Student: The target is a thioredoxin-like fold domain-containing protein from Candidatus Niyogibacteria.

Target sequence: MNPENKKITYFYGNGCPFCEAIAPAVEKPASEGVEFEKLEVWEGTKHEKTYNETNQARMDSLKRHYDANCSGYMIVPSFYDAKQDRLICNPGSYENLKEWVFSVLNL

Starting minibinder sequence: GSNYEGMTQDEKIAQLIKDASEEIPDLADPKVAERSVQLFKENGFVAAVEYAASQAKSPSDRRLFRRLVKQFLVENGMLQPSYLN

This is the structural model for those sequences.
């Protein structure tokens, strides 16, 4: 499958409480025909993190979007749609995430 | 981290603003935290913290608040420490 085909990039880190809260919502959009490319940017605990250099570089490459859309906060969880070139940081809830996903996918 | 253990996301947002109000008195009105939590529910994290930042009356206090948000994010595993610089 072509990796640019209608996937939403999802950046997260192990031990991130806000990421844990939104995890069920990330699975629901997949069942509705939306696919997430899940990129773990770190593992371990918040005190002893092991960073994923490749996934971190992907997140760093989007700094301009974090500056424009997230007041400069380079945070997880965050979601990026390459087709529309749009990013949202921590939408907080399934409903907010769903609305954003539908808007970037024109559903 | 452990300072926020057991809190809901809403409670963490409220606690961030309460802690910030010790350095930024403009944020001490309980309605600021209440409104920020409501915005978190309606629009997500960035909306919540940008509203709270807007309640700080001076540009220097707004910059201070955003720095405190970055510290909060690191403590909650949402931001890598390298982004504090």
């Amino acid at each position: 499958m072509n990796p640019e085909n209608k996937k939403i990039t999802y950046f997260y880190g192990n031990g991130c409480p806000f990421c844990e809260a939104i995890a069920p919502a990330v699975e629901k959009p997949a069942s509705e025909g939306v696919e997430f490319e899940k990129l773990e940017v770190w593992e371990g605990t918040k005190h002893e993190k092991t960073y994923n250099e490749t996934n971190q570089a992907r997140m760093d490459s989007l700094k301009r979007h974090y500056d424009a859309n997230c007041s400069g906060y380079m945070i997880v969880p965050s979601f990026y749609d390459a087709k529309q070139d749009r990013l949202i940081c921590n939408p907080g809830s399934y409903e907010n995430l769903k609305e954003w996903v539908f808007s970037v996918l024109n559903l | 981290g452990s300072n926020y253990e057991g809190m809901t996301q809403d409670e963490k947002i409220a606690q961030l603003i309460k802690d910030a109000s010790e350095e930024i008195p403009d944020l001490a009105d309980p309605k600021v935290a209440e409104r920020s939590v409501q915005l978190f529910k309606e629009n997500g994290f960035v909306a919540a913290v940008e509203y709270a930042a807007s309640q700080a009356k001076s540009p220097s206090d707004r910059r201070l608040f955003r720095r405190l948000v970055k510290q909060f994010l690191v403590e909650n595993g949402m931001l890598q420490p390298s982004y504090l610089n």

Tutor: All the structures and binding effects here come from computation, not measurement.

Student: The binder's Gln9, in helix 1, rests against the target's Phe18 and Ala21. With glutamate in place of Gln9, how does binding compare with the starting design, our parent?

Tutor: It is predicted to bind comparably, so the parent stays. Glutamate keeps both contacts, suggesting that this spot tolerates a negative charge.

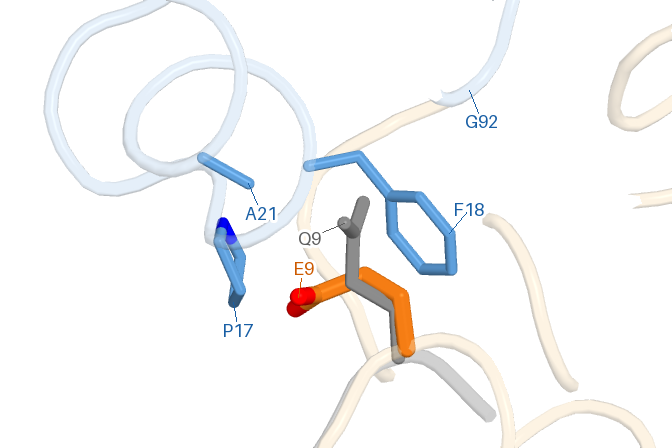
Glutamate in place of Gln9 near the target's Phe18 and Ala21, with the old side chain gray, the new one orange and target residues blue. Each close-up shows one of several predicted models, with close polar atoms joined by dashes; the discussion ignores those that don't recur across predictions.

Student: Phe45, in binder helix 3, lies against the target's Ile75 and Asn90, with a backbone hydrogen bond to the latter. Imagine threonine in place of Phe45. How would affinity compare?

Tutor: Predicted affinity is far lower, and no reliable bound arrangement emerges. Small, polar threonine probably cannot cover Ile75 as the ring does.

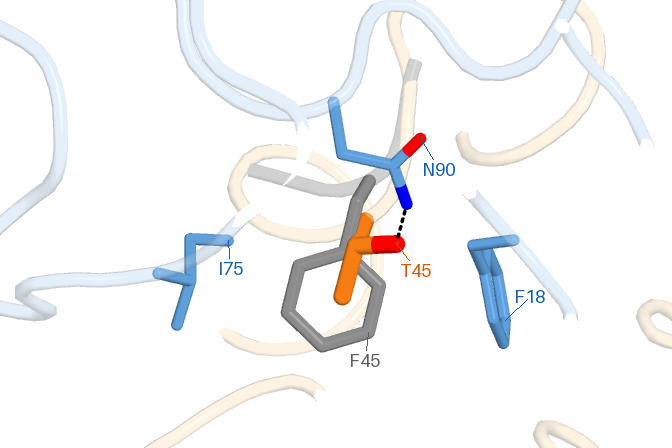
Threonine in place of Phe45, beside the target's Phe18, Ile75 and Asn90.

Student: Take isoleucine in place of Gln9 and tyrosine in place of Phe72, in helix 4. Both original residues touch the target's Phe18. True or false: variant and parent bind about equally?

Tutor: True, as modelled. Ile9 meets the target's Pro17 and Phe18. Tyr72 only grazes Phe18, while the binder's Phe45 gains contact with it, so gains and losses may cancel.

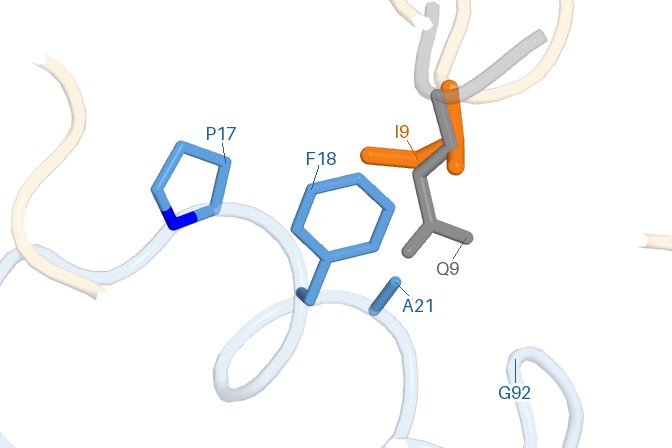
Isoleucine in place of Gln9, near the target's Pro17, Phe18 and Ala21.

Student: Phe40, in binder helix 2, sits against the target's Phe18 and Gly92. Does glutamine in place of Phe40 help, hurt or do neither?

Tutor: It hurts predicted binding greatly, leaving no dependable pose. An aromatic ring and an exposed stretch of backbone likely suit a flat, nonpolar partner better than an amide.

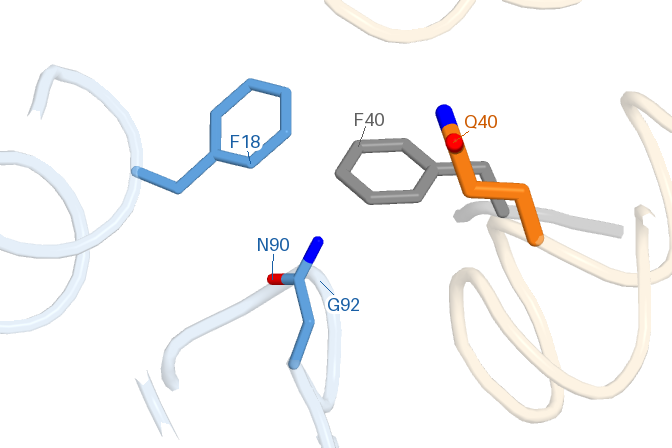
Glutamine in place of Phe40, with the target's Phe18, Asn90 and Gly92.

Student: The binder's Glu42, also in helix 2, just brushes the target's Asn96. How does the variant with lysine in place of Glu42 fare?

Tutor: Computed binding is comparable. Lysine is equally peripheral, which probably explains why reversing the charge matters so little.

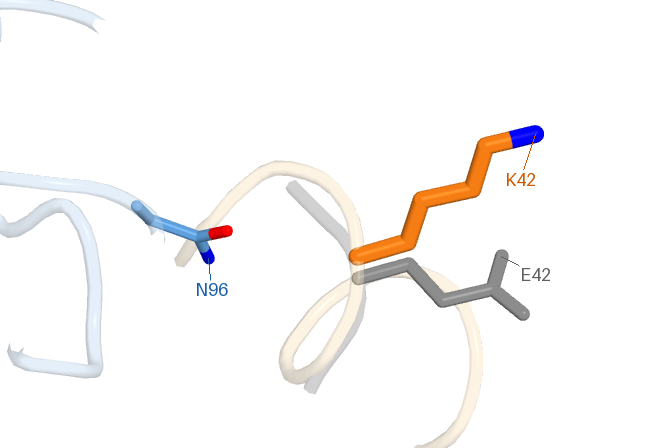
Lysine in place of Glu42, near the target's Asn96.

Student: Imagine lysine in place of Phe40, histidine in place of Phe72 and asparagine in place of Tyr83. Both phenylalanines touch the target's Phe18. Tyr83, in the binder's tail, hydrogen-bonds to the target's Gln56 and Asp60 and leans on Met74. What happens to affinity?

Tutor: It is predicted to fall sharply, with no trustworthy pose. Losing Phe40 could suffice, given the glutamine result, but the three effects cannot be separated.

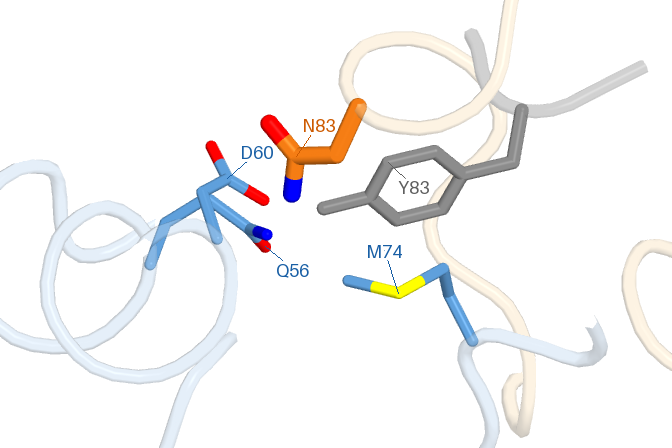
Asparagine in place of Tyr83, laid onto the parent's pose near the target's Gln56, Asp60 and Met74.

Student: Next come serine in place of Val46 and valine in place of Gly77. Val46, in helix 3, contacts the target's Cys70. Gly77, in a loop, skims target residues including Cys16, Trp42 and Val76. Is it true that binding stays about equal?

Tutor: False; predicted binding is far worse, and the placement is uncertain. Serine may give up useful nonpolar contact, or valine may crowd a turn that needs glycine.

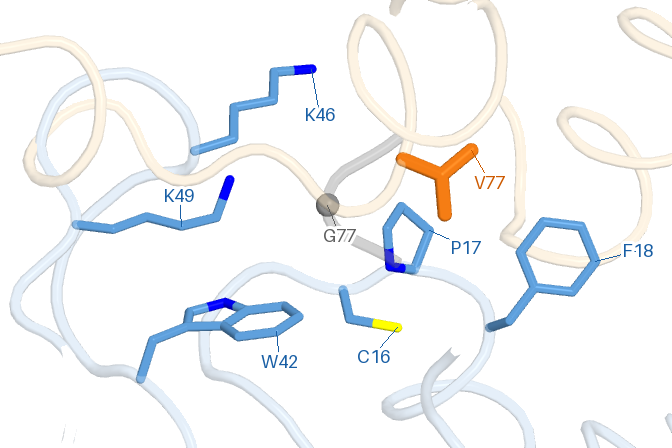
Valine in place of Gly77, laid onto the parent's pose near the target's Cys16, Phe18 and Trp42.

Student: Rate glutamate in place of Gln9, again beside the target's Phe18 and Ala21, together with threonine in place of Lys41. That helix 2 lysine hydrogen-bonds through its backbone to the target's Asn96.

Tutor: Neutral, by prediction. Glu9 keeps its contacts and Thr41 keeps the bond, as a backbone interaction would allow.

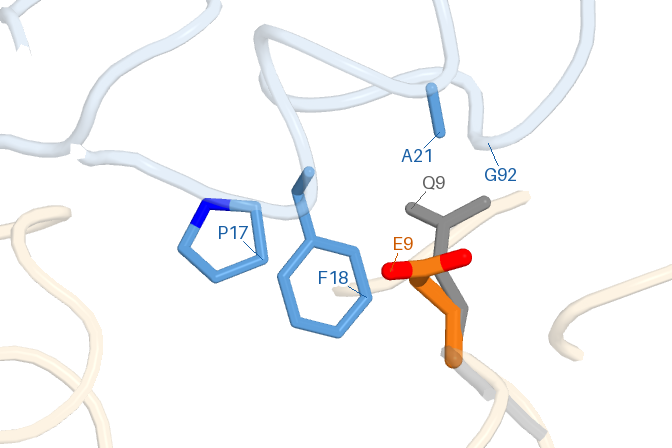
Glutamate in place of Gln9, with the target's Pro17, Phe18 and Ala21.

Student: With only histidine in place of Lys41, the residue bonded to the target's Asn96, how does binding compare?

Tutor: It is expected to be similar. The backbone bond survives again, so this side chain seems to matter little. The binder's Leu79 loses contact with the target's Ile75 at no evident cost.

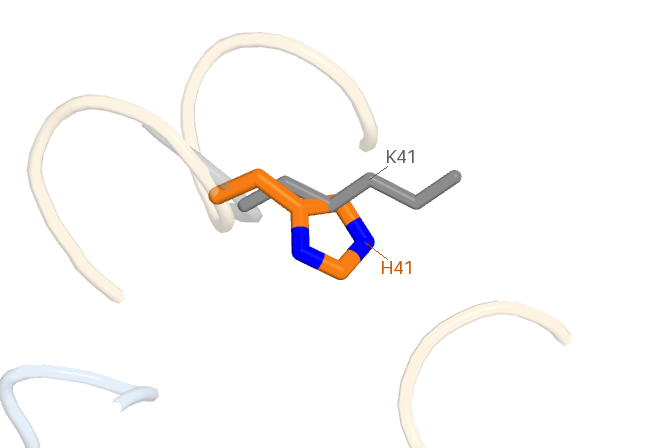
Histidine in place of Lys41, with no target residue close enough to be drawn.

Student: Picture methionine in place of Phe40, which touches the target's Phe18 and Gly92, plus tyrosine in place of Phe45, which touches Ile75 and Asn90. How would affinity compare?

Tutor: Modelled affinity is much lower, without a credible pose. Methionine lacks the flat ring, and tyrosine adds a hydroxyl that may not fit. Either could be responsible.

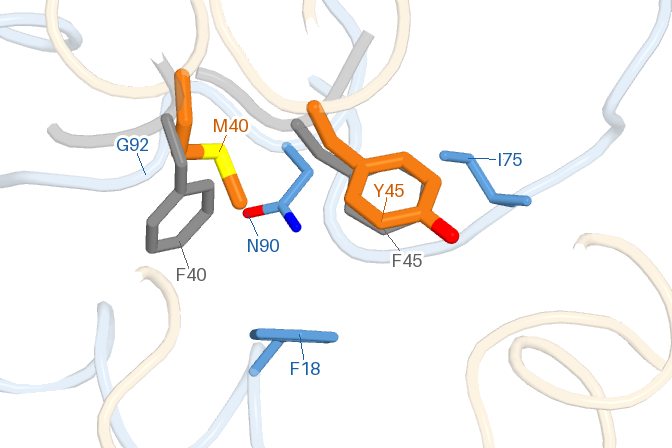
Methionine in place of Phe40 and tyrosine in place of Phe45, among the target's Phe18, Ile75, Asn90 and Gly92.

Student: Now pair tyrosine in place of Phe45 with asparagine in place of Gly44, a binder loop residue lightly touching the target's Asn90, Pro91, Gly92 and Asn96. True or false: this matches the parent?

Tutor: False; it is predicted to bind far worse, again without a reliable pose. Tyr45 is shared with the previous variant, making it a suspect, but Asn44 could also crowd the target's loop.

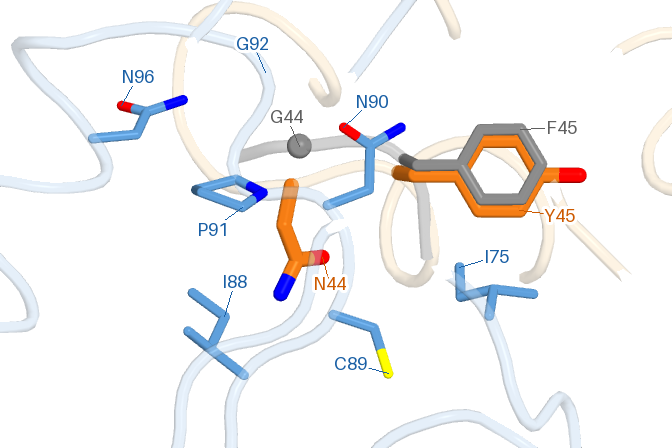
Asparagine in place of Gly44 and tyrosine in place of Phe45, near the target's Ile75, Asn90, Pro91 and Gly92.

Student: Rate glutamine in place of Lys41, lysine in place of Asn43 and alanine in place of Glu75. Lys41 bonds to the target's Asn96, Asn43 in helix 2 grazes Pro91 and Asn96, and Glu75 in helix 4 grazes the target's Lys46.

Tutor: Together they help predicted binding, and this variant becomes the parent. Gln41 keeps the backbone bond, Lys43 stays marginal and Ala75 has no lasting target contact. The contacts do not explain the gain.

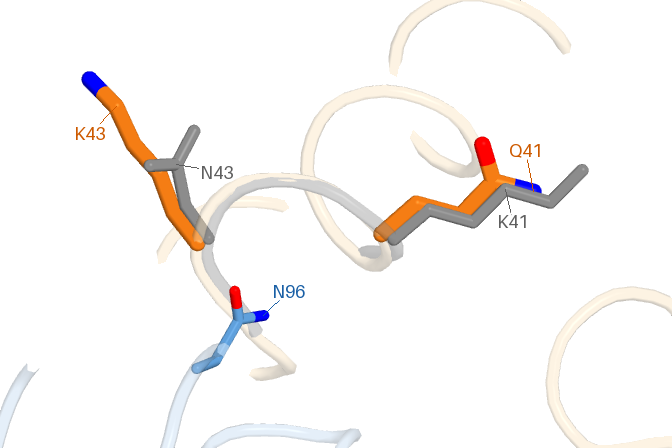
Glutamine in place of Lys41 and lysine in place of Asn43, near the target's Asn96.

Student: In this parent, Gln9 touches the target's Phe18 and Ala21 and hydrogen-bonds to the Gly92 backbone. Leu79, in the tail, touches the target's Met74. How does binding change with asparagine in place of Gln9 and methionine in place of Leu79?

Tutor: It is predicted to be far better, and both mutations carry forward. Asn9 stays on Phe18 and hydrogen-bonds to the target's Pro17 backbone, while Met79 only brushes Trp42 and Met74. The shorter amide may seat helix 1 better, though neither mutation is tested alone.

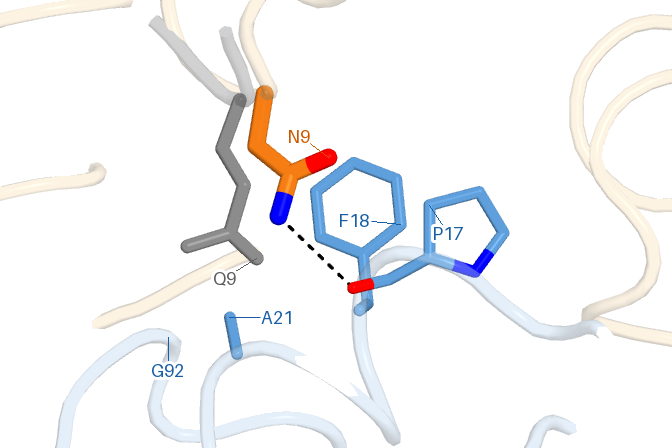
Asparagine in place of Gln9, with the target's Pro17, Phe18, Ala21 and Gly92.

Student: The binder's Leu73, in helix 4, presses on the target's Tyr73 and Ile75. Imagine only alanine in place of Leu73. How would affinity compare?

Tutor: Computed affinity is higher, making this the new parent. Alanine hardly reaches Ile75, but the binder's Met78 now settles against it. Removing bulk may let the neighbouring loop fit more closely.

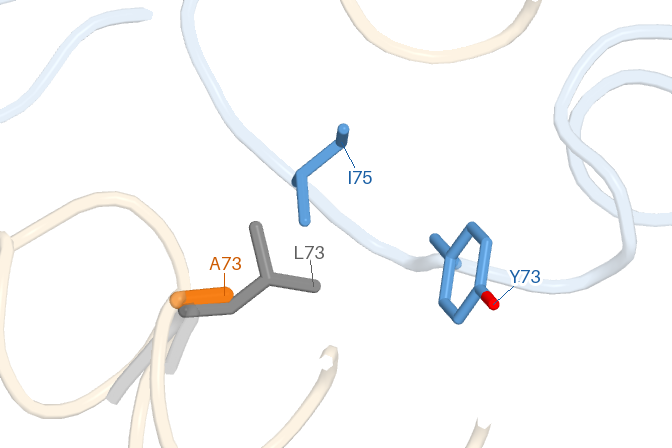
Alanine in place of the binder's Leu73, facing the target's Tyr73 and Ile75.

Student: Consider methionine in place of Asn9, methionine in place of Asn76 and asparagine in place of Met78. Asn9 bonds to the target's Pro17, and Asn76, in helix 4, skims Gly15 through Phe18. Met78 covers the target's Phe18 and Ile75 and pairs its backbone with Val76. True or false: binding is about equal?

Tutor: False; the prediction is weaker binding. Both new methionines touch Phe18, but the Pro17 bond disappears and the binder's Ile13 leaves Phe18. Asn78 adds a bond to the Val76 backbone yet loses Ile75. The losses seem to outweigh the additions.

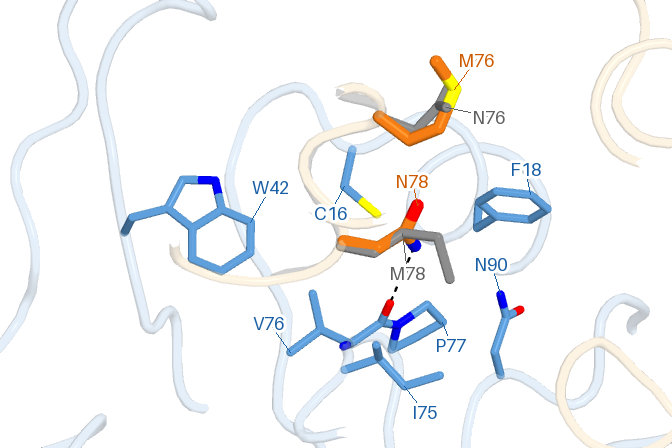
Methionine in place of Asn76 and asparagine in place of Met78, near the target's Phe18, Ile75 and Val76.

Student: Rate glycine in place of Lys70, which lies on the target's Tyr73 from helix 4, with glutamate in place of Tyr83, which bonds to the target's Gln56 and Asp60 and touches Met74.

Tutor: Neutral in the predictions, so the parent stays. Gly70 scarcely touches Tyr73. Glu83 keeps Met74 but loses both bonds and puts a negative charge near Asp60. The binder's Gln80 gains contact with the target's Trp42, which may compensate, or these positions may simply contribute little.

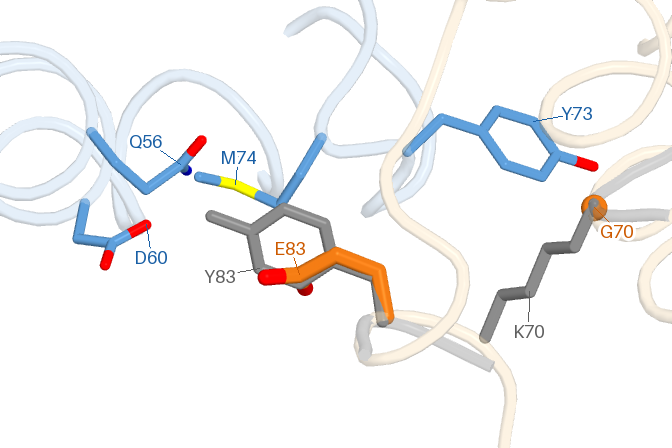
Glycine in place of Lys70 and glutamate in place of Tyr83, with the target's Gln56, Asp60, Tyr73 and Met74.

Student: How does the binder fare with glutamine in place of Asn9, arginine in place of Gln41 and glutamine in place of Met78? In the parent, these bond to the target's Pro17, Asn96 and Val76 respectively, and Met78 covers Phe18 and Ile75.

Tutor: It is predicted to bind worse. Arg41 keeps its backbone bond, and Gln78 keeps its contacts while adding a bond to Val76. Gln9 lacks the Pro17 bond, and the binder's Ile13 again leaves Phe18. A shifted helix 1 or a polar side chain on this nonpolar patch could explain the decline.

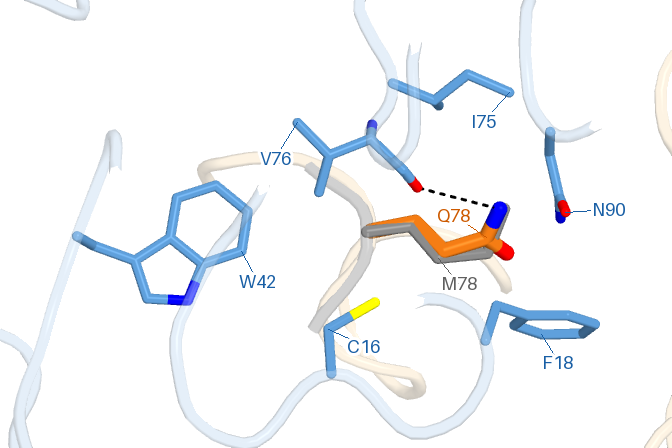
Glutamine in place of Met78, among the target's Phe18, Trp42, Ile75 and Val76.

Student: Which design is best overall?

Tutor: The parent carrying Asn9, Gln41, Lys43, Ala73, Ala75 and Met79. It is predicted to bind far better than the start, with a confidently modelled interface.

Final sequence: GSNYEGMTNDEKIAQLIKDASEEIPDLADPKVAERSVQLFQEKGFVAAVEYAASQAKSPSDRRLFRRLVKQFAVANGMMQPSYLN

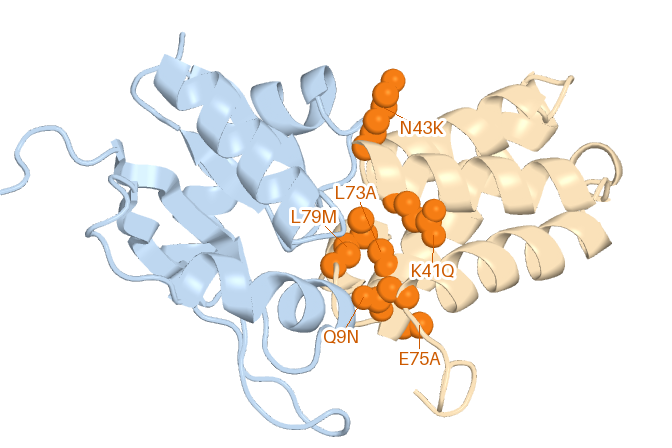
The final complex, with the target pale blue, the binder pale orange and side chains that differ from the start as orange spheres.

Student: What does this target want from a binder?

Tutor: The predictions favor nonpolar cover for the target's Phe18 and Ile75. The clearest needs are the binder's Phe40 and Phe45, since every variant replacing either fares far worse. They also favor a small residue at binder position 73 and, with less certainty because the mutations come in groups, Asn9 bonding to the target's Pro17 and Met78 spanning the nonpolar patch. Backbone hydrogen bonds from binder positions 41, 45 and 78 reach the target's Asn96, Asn90 and Val76.

Binder positions 41 and 42 tolerate varied side chains, and 70 and 83 tolerate at least one joint change. The predictions argue against polar replacements for Phe40 and Phe45 and, more tentatively, against polar residues at 46 or 78 and added bulk at Gly44 or Gly77.